Engineer: The target is 2-amino-4-hydroxy-6-hydroxymethyldihydropteridine pyrophosphokinase, an enzyme of folate synthesis.

Its sequence: MNRVWLAVGSNLAAPLLQVQAALDALAKLPQTRLVATSSFWRTPPYGPADQPDYLNAAVALDSELTPEALLNHTQRIELEQGRVRKDHRWGPRTLDLDIMLFGNQTLNTPRLIVPHYDIHNRAFMLVPLLEIAPDITFPDGRRASDMLARLDSGAIQPW

The starting minibinder: MTKQEYLDIYELRQDLRKALMRIMFGEYLEEHGLEETLNMTDEQFDEFRERLDARVEEELAKRQ

A model of the two together, with the target as the first chain:
């Protein structure tokens, strides 16, 4: 059984419904329990200025799945839940599920780097993570709180 | 290869995977119809993912 920390992001027109559907799917994964969910946070889009704001959250799981098996499941959830279902066309996928940490493991494969390779630059991952794990330490001894202290998080607001 | 070059390639691979997943899901829908696409078995999804990974590596190779 490993504690897993996921980042959840959505910028669909109804991101609350999208994220709730993703949380429901995560809670039904085999050998997995959903333990905690952060508040929902609003983050301005990084790219084109006409995109909606992102909803960001962090989720804690306890799971007996391997990291690659969990990744297969999160990718399937992204595919199935991140599309706008319309009678006659598919919309762009805008749901993201990222593995931030997987127990105390360090992984480096073409499919998956754990801890997340860029989390130390991503306040939109660190803010919700620290809400539900304020003292969390990475396998290399770094603290998420120290990472966030080096970033500008002023644009991140409650949803 | 430097650590930064490896991470840049990793990021590109993840970006390509996301883009190609969208394209390939649309192709699967055209070939198999909506009901089958929304109800893929685990085996069908594993085949889909393997084809996706192969296509991602092909696109990466073009950039080498």
């Amino acid at each position: 059984m490993n504690r897993v920390w996921l980042a959840v992001g959505s910028n669909l027109a109804a991101p609350l419904l999208q994220v709730q559907a993703a949380l429901d799917a995560l809670a039904k994964l085999p050998q997995t329990r959903l333990v905690a969910t952060s508040s929902f946070w609003r983050t301005p889009p990084y790219g084109p200025a006409d995109q909606p704001d992102y909803l960001n959250a962090a989720v804690a799981l306890d799971s007996e799945l391997t990291p690659e098996a969990l990744l297969n499941h999160t990718q399937r959830i992204e595919l199935e839940q991140g599309r706008v279902r319309k009678d006659h066309r598919w919309g762009p996928r805008t749901l993201d599920l990222d593995i931030m940490l997987f127990g105390n493991q360090t992984l480096n494969t073409p499919r998956l780097i754990v801890p997340h390779y860029d989390i130390h630059n991503r306040a939109f991952m660190l803010v919700p993570l620290l809400e539900i794990a304020p003292d969390i330490t990475f396998p290399d001894g770094r603290r998420a709180s120290d990472m966030l202290a080096r970033l500008d998080s002023g644009a991140i607001q409650p949803w | 290869m430097t650590k930064q070059e490896y991470l840049d390639i990793y990021e590109l691979r993840q970006d390509l995977r996301k883009a190609l997943m969208r394209i390939m899901f649309g192709e699967y829908l055209e070939e198999h119809g909506l009901e089958e696409t929304l109800n893929m078995t685990d085996e069908q999804f594993d085949e889909f993912r393997e084809r996706l990974d192969a296509r991602v590596e092909e696109e990466l190779a073009k950039r080498q």

Where is the site?

Analyst: It spans the target helix from E68 to E80, strand and loop residues from N108 to I113, and neighbors including R83, D96 and Y117. The 64-residue binder faces it with two helices and their connecting loop. All structures and binding outcomes here are computer predictions, not measurements.

Engineer: The starting binder is our parent sequence unless a trial improves on it. What does Y10D+R49H do?

Analyst: Binding becomes far less likely, by the model. Y10, in the first helix, lies against target P110, L112, I113 and Y117 and hydrogen-bonds to the I113 backbone, whereas aspartate only grazes target Q51. In the second helix, position 49 moves from target N72 to L79, G82 and R83 as the binder docks differently.

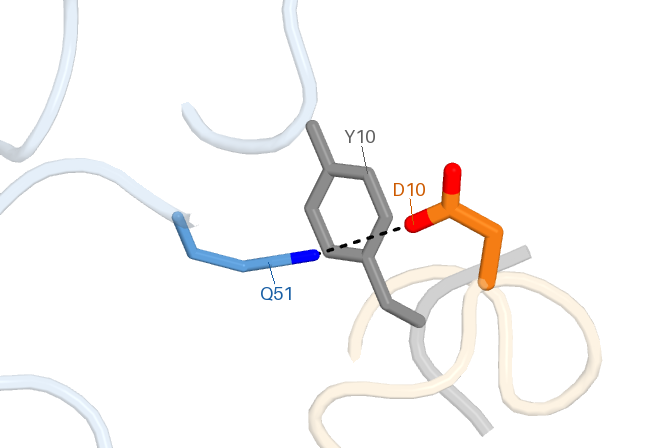
Y10D near target Q51, with the old binder laid onto the new pose; close-ups show old side chains gray, new ones orange and target residues blue. Each close-up shows one of several predicted models, with close polar atoms joined by dashes; the text goes by what most predictions agree on, which may be fewer bonds.

Engineer: What about E11R+R17K+M40I?

Analyst: The predicted chance of binding is about the same. Position 11 loses its hydrogen bond to target Y117, and K17 keeps a positive charge beside target R111. In the loop, I40 shifts a backbone hydrogen bond from target R76 to E80.

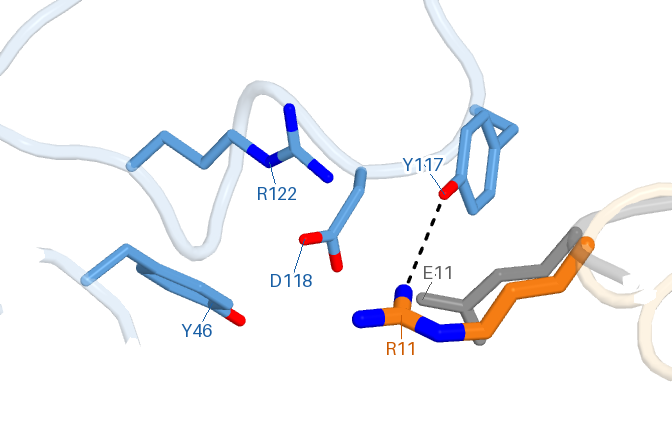
E11R with target Y46, Y117, D118 and R122.

Engineer: And K18L+D42F?

Analyst: That variant is far less likely to bind, by the model. Two salt bridges disappear, K18 to target D96 and D42 to target R76. Leucine rests against target R93 and phenylalanine against target P30, H73 and R76, apparently too little compensation.

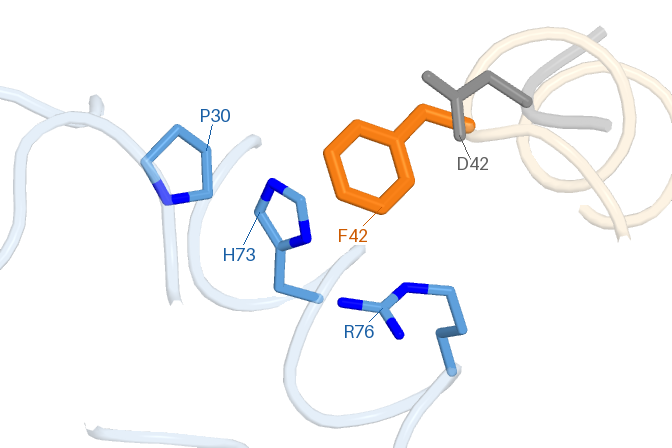
D42F with target P30, H73 and R76.

Engineer: How does R17L+F25E fare?

Analyst: The model makes it less likely to bind. L17 removes a like charge near target R111, and E25 keeps contact with target L79 while forming salt bridges to R83 and R93. However, binder M40 and R49 lose hydrogen bonds to target R76 and N72, which may outweigh those gains.

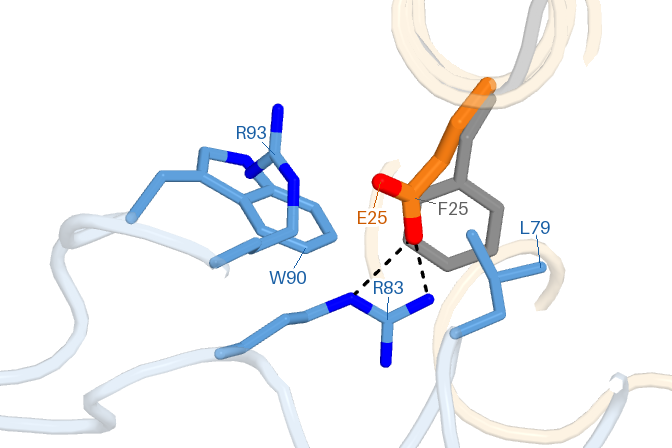
F25E with target L79, R83, W90 and R93.

Engineer: What happens with Y10D+K18D?

Analyst: Binding is predicted to be far less likely. D10 holds no lasting contact, and D18 exchanges a salt bridge for a negative charge near target D98. The binder again changes pose, suggesting that a short, charged side chain cannot replace the Y10 ring on its largely nonpolar patch.

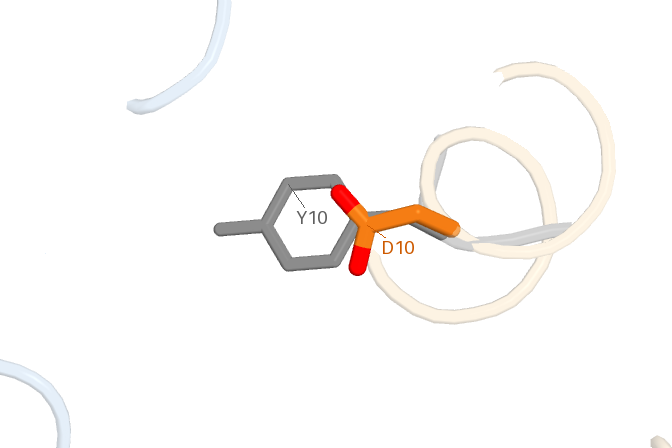
Y10D, with the old binder laid onto the new pose and no target residue close enough to draw.

Engineer: And Y10W+L29D?

Analyst: It is far less likely to bind, by the model. In the parent sequence, Y10 covers the patch around target I113, and L29 touches target W90. The variant cannot be placed reliably, so contacts cannot tell us which substitution matters.

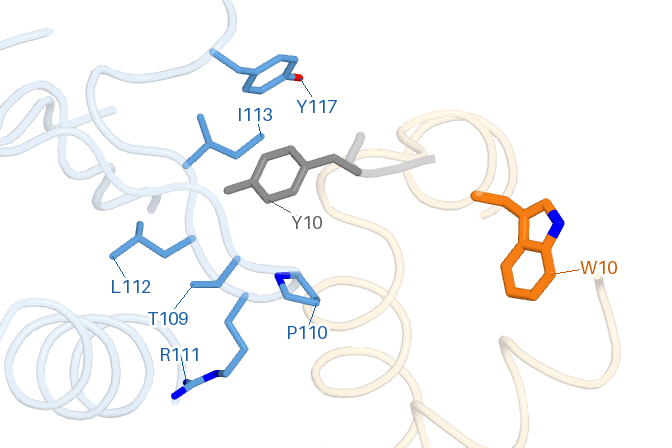
Y10W, with the variant laid onto the earlier pose beside target T109 to I113 and Y117.

Engineer: What comes of M21Y+L38N+F45M?

Analyst: The modelled likelihood of binding falls steeply. Y21 adds target Q75 to its L79 contact, and N38 meets target E80, but position 45 lets go of target L79. Binder M40, D42 and R49 also lose polar bonds to target R76 and N72, so the fit along that helix seems disturbed.

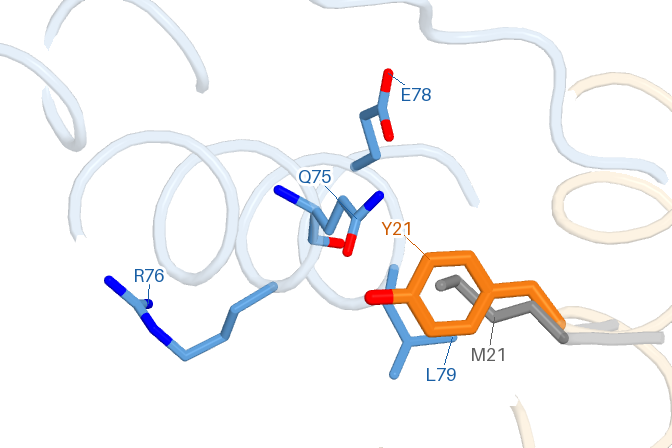
M21Y with target Q75, R76, E78 and L79.

Engineer: How about M21Q+L38E+D53Y?

Analyst: This is more likely to bind, by the model, and becomes the parent sequence. Q21 stays against target L79, and E38 gains a backbone hydrogen bond with target R83. In the second helix, D53 hardly reaches target R111, whereas tyrosine lies against it and hydrogen-bonds to target Q75. Aromatic rings suit arginine's flat charged group, though this trial cannot credit one substitution.

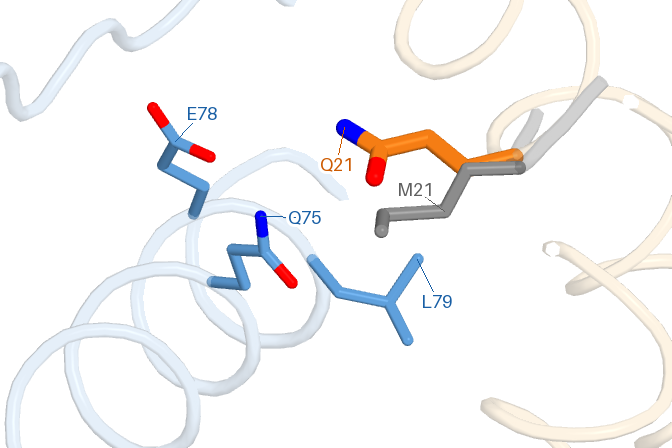
M21Q with target Q75, E78 and L79.

Engineer: What does Y10F+E38F do?

Analyst: Predicted binding is essentially unchanged. F10 keeps the ring's packing without the hydrogen bond to target I113, suggesting that the ring matters more than the hydroxyl. F38 trades the backbone bond with target R83 for contact with E80.

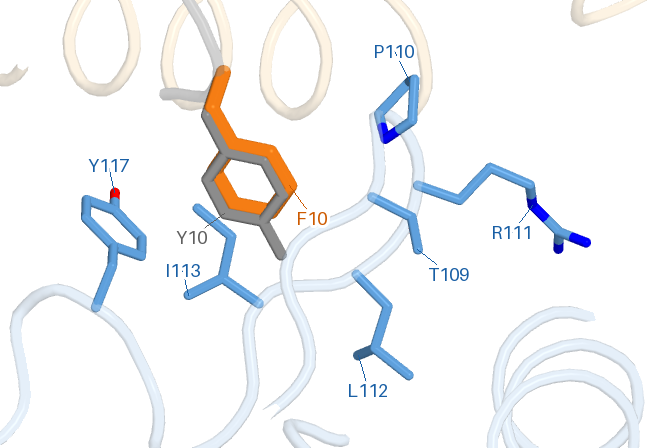
Y10F with target T109 to I113 and Y117.

Engineer: And E36V+T37E, in the loop?

Analyst: The model finds binding about as likely as before. V36 loses contacts with target R85 and K86, but both positions keep backbone hydrogen bonds with target R83, which may explain why these substitutions are tolerated.

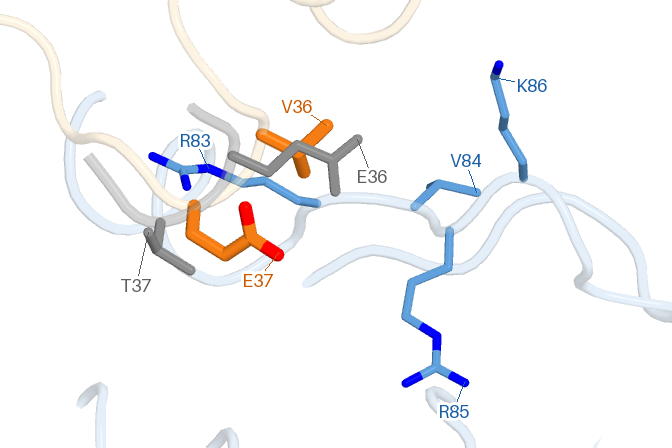
E36V+T37E with target R83, V84, R85 and K86.

Engineer: What about Q14L+M40A+F48Y?

Analyst: The prediction hardly moves. Position 14, previously marginal, now touches target Y117, and Y48 keeps a ring against target L79. A40 preserves the hydrogen bond with target R76, as a backbone interaction needs no long side chain.

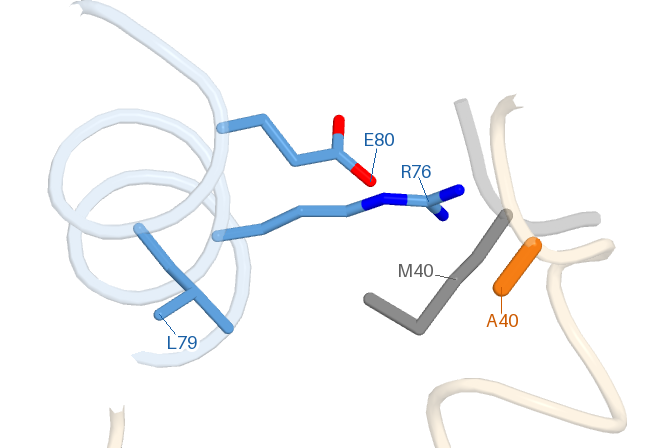
M40A with target R76, L79 and E80.

Engineer: How does Y6N+D42E+R49N turn out?

Analyst: By the model, it is less likely to bind. N6 loses tyrosine's contacts with target N108, T109 and I113, and N49 only brushes target N72. E42 keeps its charge yet loses the salt bridge to target R76, so length may matter there. Any of these losses could contribute.

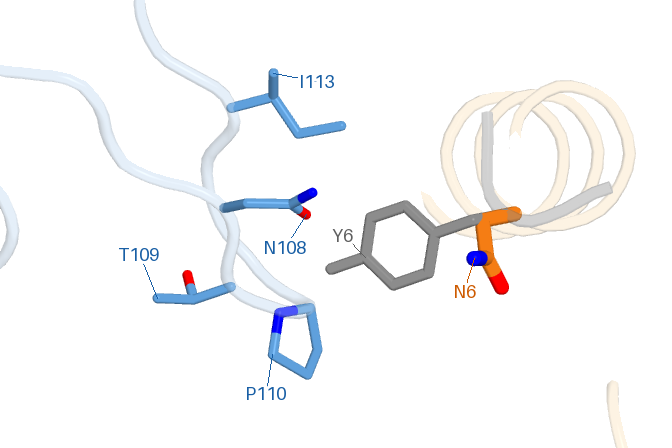
Y6N with target N108, T109, P110 and I113.

Engineer: And K18E+E38K+R49Q?

Analyst: Its predicted chance of binding stays level. E18 gives up the salt bridge to target D96 and rests on target R93, while K38 loses the backbone bond with target R83. Q49 removes a like charge near target R111 and hydrogen-bonds to Q75. This tolerance at 18 points toward D42F as the problem in K18L+D42F.

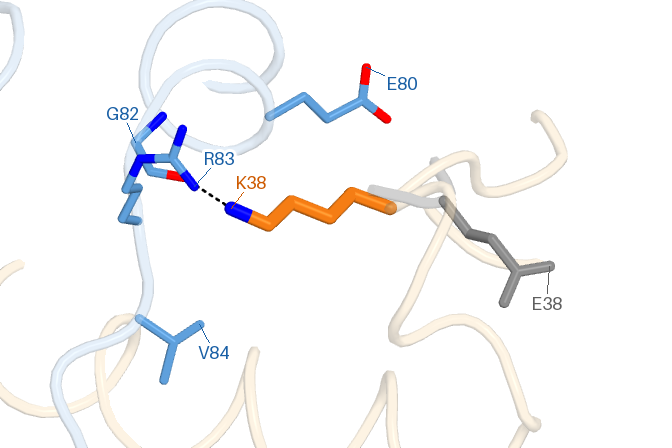
E38K with target E80, G82, R83 and V84.

Engineer: What happens with Y10W+R22Q?

Analyst: The model rates it about as likely to bind as the parent sequence. W10 covers much the same patch and hydrogen-bonds to the backbone of target T109 and P110, while position 22 remains peripheral. That casts suspicion on L29D in Y10W+L29D, although the parent sequence differs.

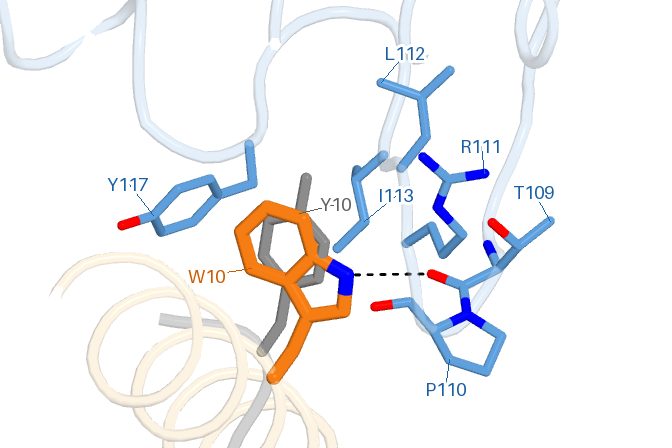
Y10W with target T109 to I113 and Y117.

Engineer: How about Y10I+R13F+E36D?

Analyst: Binding is far less likely, by the model. I10 reaches target I113 and Y117 but no longer P110, R111 or L112. F13 draws away from target P110, and D36 loses glutamate's hydrogen bonds to target R83 and K86. A branched side chain at 10 probably covers this patch less well than a ring, though the other substitutions may contribute.

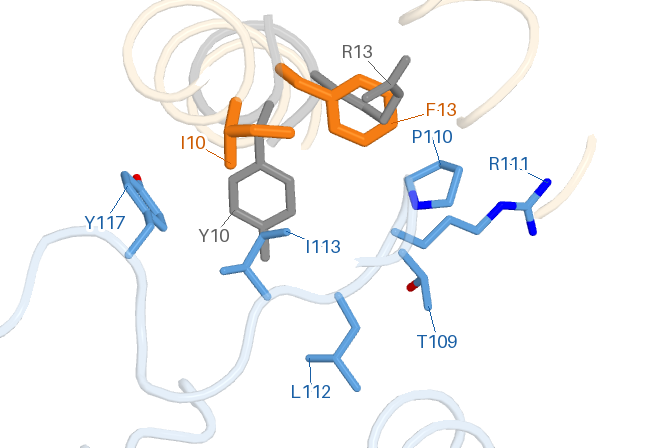
Y10I+R13F with target T109 to I113 and Y117.

Engineer: What does Q21R+F25W do?

Analyst: It makes little difference to predicted binding. R21 leaves target L79 for salt bridges with target E78 and D96, while W25 keeps target L79 but loses R83. The contacts do not explain why the new bridges bring no gain.

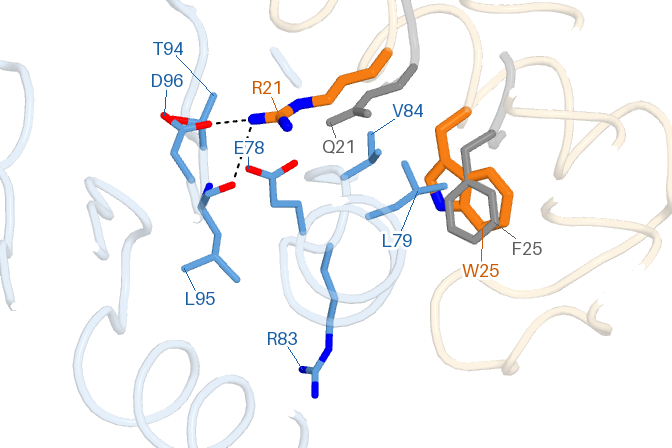
Q21R+F25W with target E78, L79, R83 and D96.

Engineer: And Q21I+E38L+Y53D?

Analyst: The model judges this far less likely to bind. I21 still touches target L79, and L38 swaps the bond with target R83 for contact with W90. D53 loses tyrosine's hold on target Q75 and R111. Since 21 and 38 tolerate some other substitutions, losing Y53 is a plausible cause, though it is not isolated.

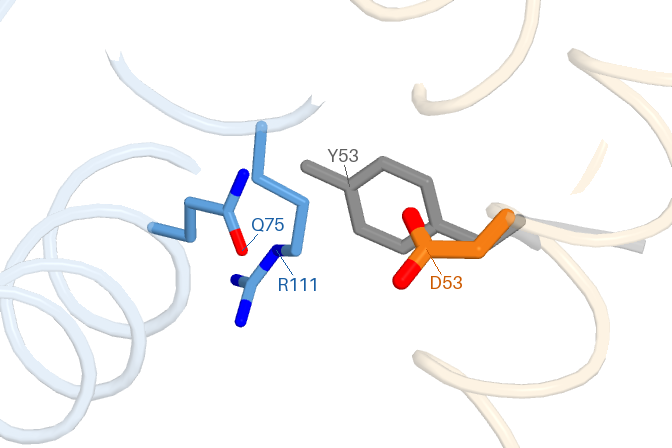
Y53D with target Q75 and R111.

Engineer: How does E11L+K18Y fare?

Analyst: Its predicted chance of binding is about the same. L11 still touches target Y117 without the hydrogen bond, and Y18 replaces the salt bridge to target D96 with packing against target R93 and a hydrogen bond to its backbone. Neither of the old polar bonds seems essential.

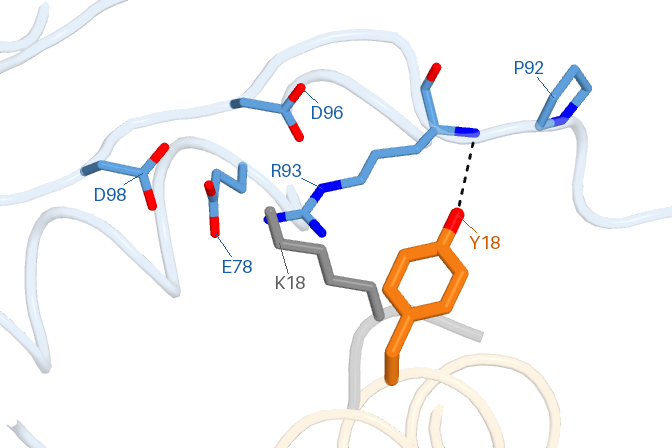
K18Y with target E78, P92, R93, D96 and D98.

Engineer: What comes of F25V+G26D?

Analyst: Binding is more likely, by the model, and this becomes the parent sequence. In the first helix, the smaller V25 keeps target L79 but releases target R83. D26 forms a salt bridge with that arginine, where glycine has no stable contact, and binder T37 settles against target L79 and E80. Removing the ring may make room for the charge pair, but neither substitution is tested alone.

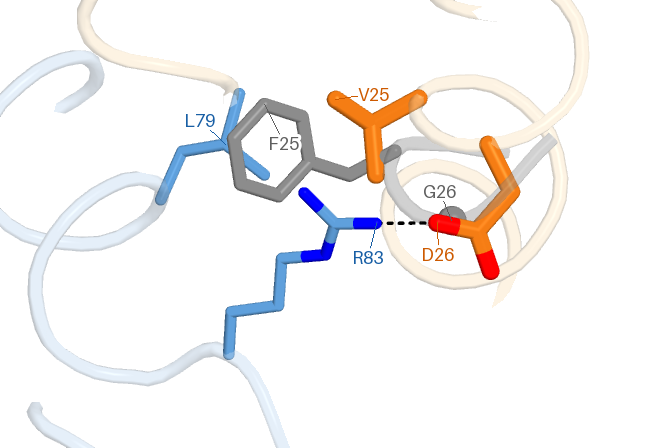
F25V+G26D with target L79 and R83.

Engineer: Which design is best overall?

Analyst: The best design carries M21Q+F25V+G26D+L38E+D53Y. It is far more likely to bind than the start, by the model, with a confidently predicted interface.

Its sequence: MTKQEYLDIYELRQDLRKALQRIMVDEYLEEHGLEETENMTDEQFDEFRERLYARVEEELAKRQ

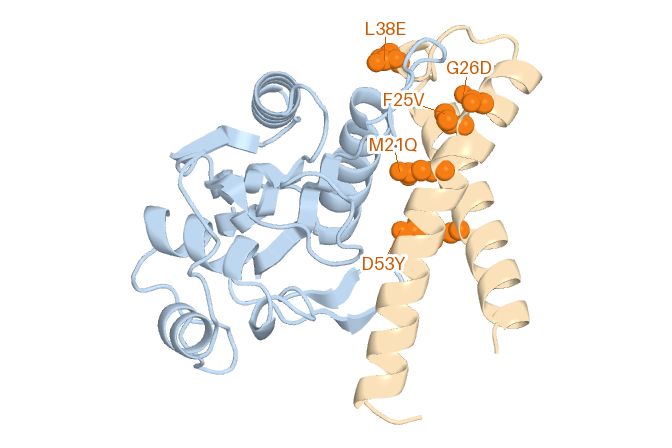
The final complex, target pale blue and binder pale orange, with side chains that differ from the start as orange spheres.

Engineer: What does this target want from a binder?

Analyst: The predictions favor an aromatic ring at binder position 10, over target P110 to I113 and Y117, with binder Y6 alongside. They also favor tyrosine at 53 against target Q75 and R111, aspartate at 42 for target R76, and valine at 25 beside aspartate at 26 for target L79 and R83. Binder positions 11, 18, 38 and 40 accept varied side chains.

They disfavor aspartate or isoleucine at 10, probably aspartate at 29, and substitutions that break the salt bridge to target R76. Extra salt bridges do not reliably help. Because every trial combines substitutions, these preferences remain inferences.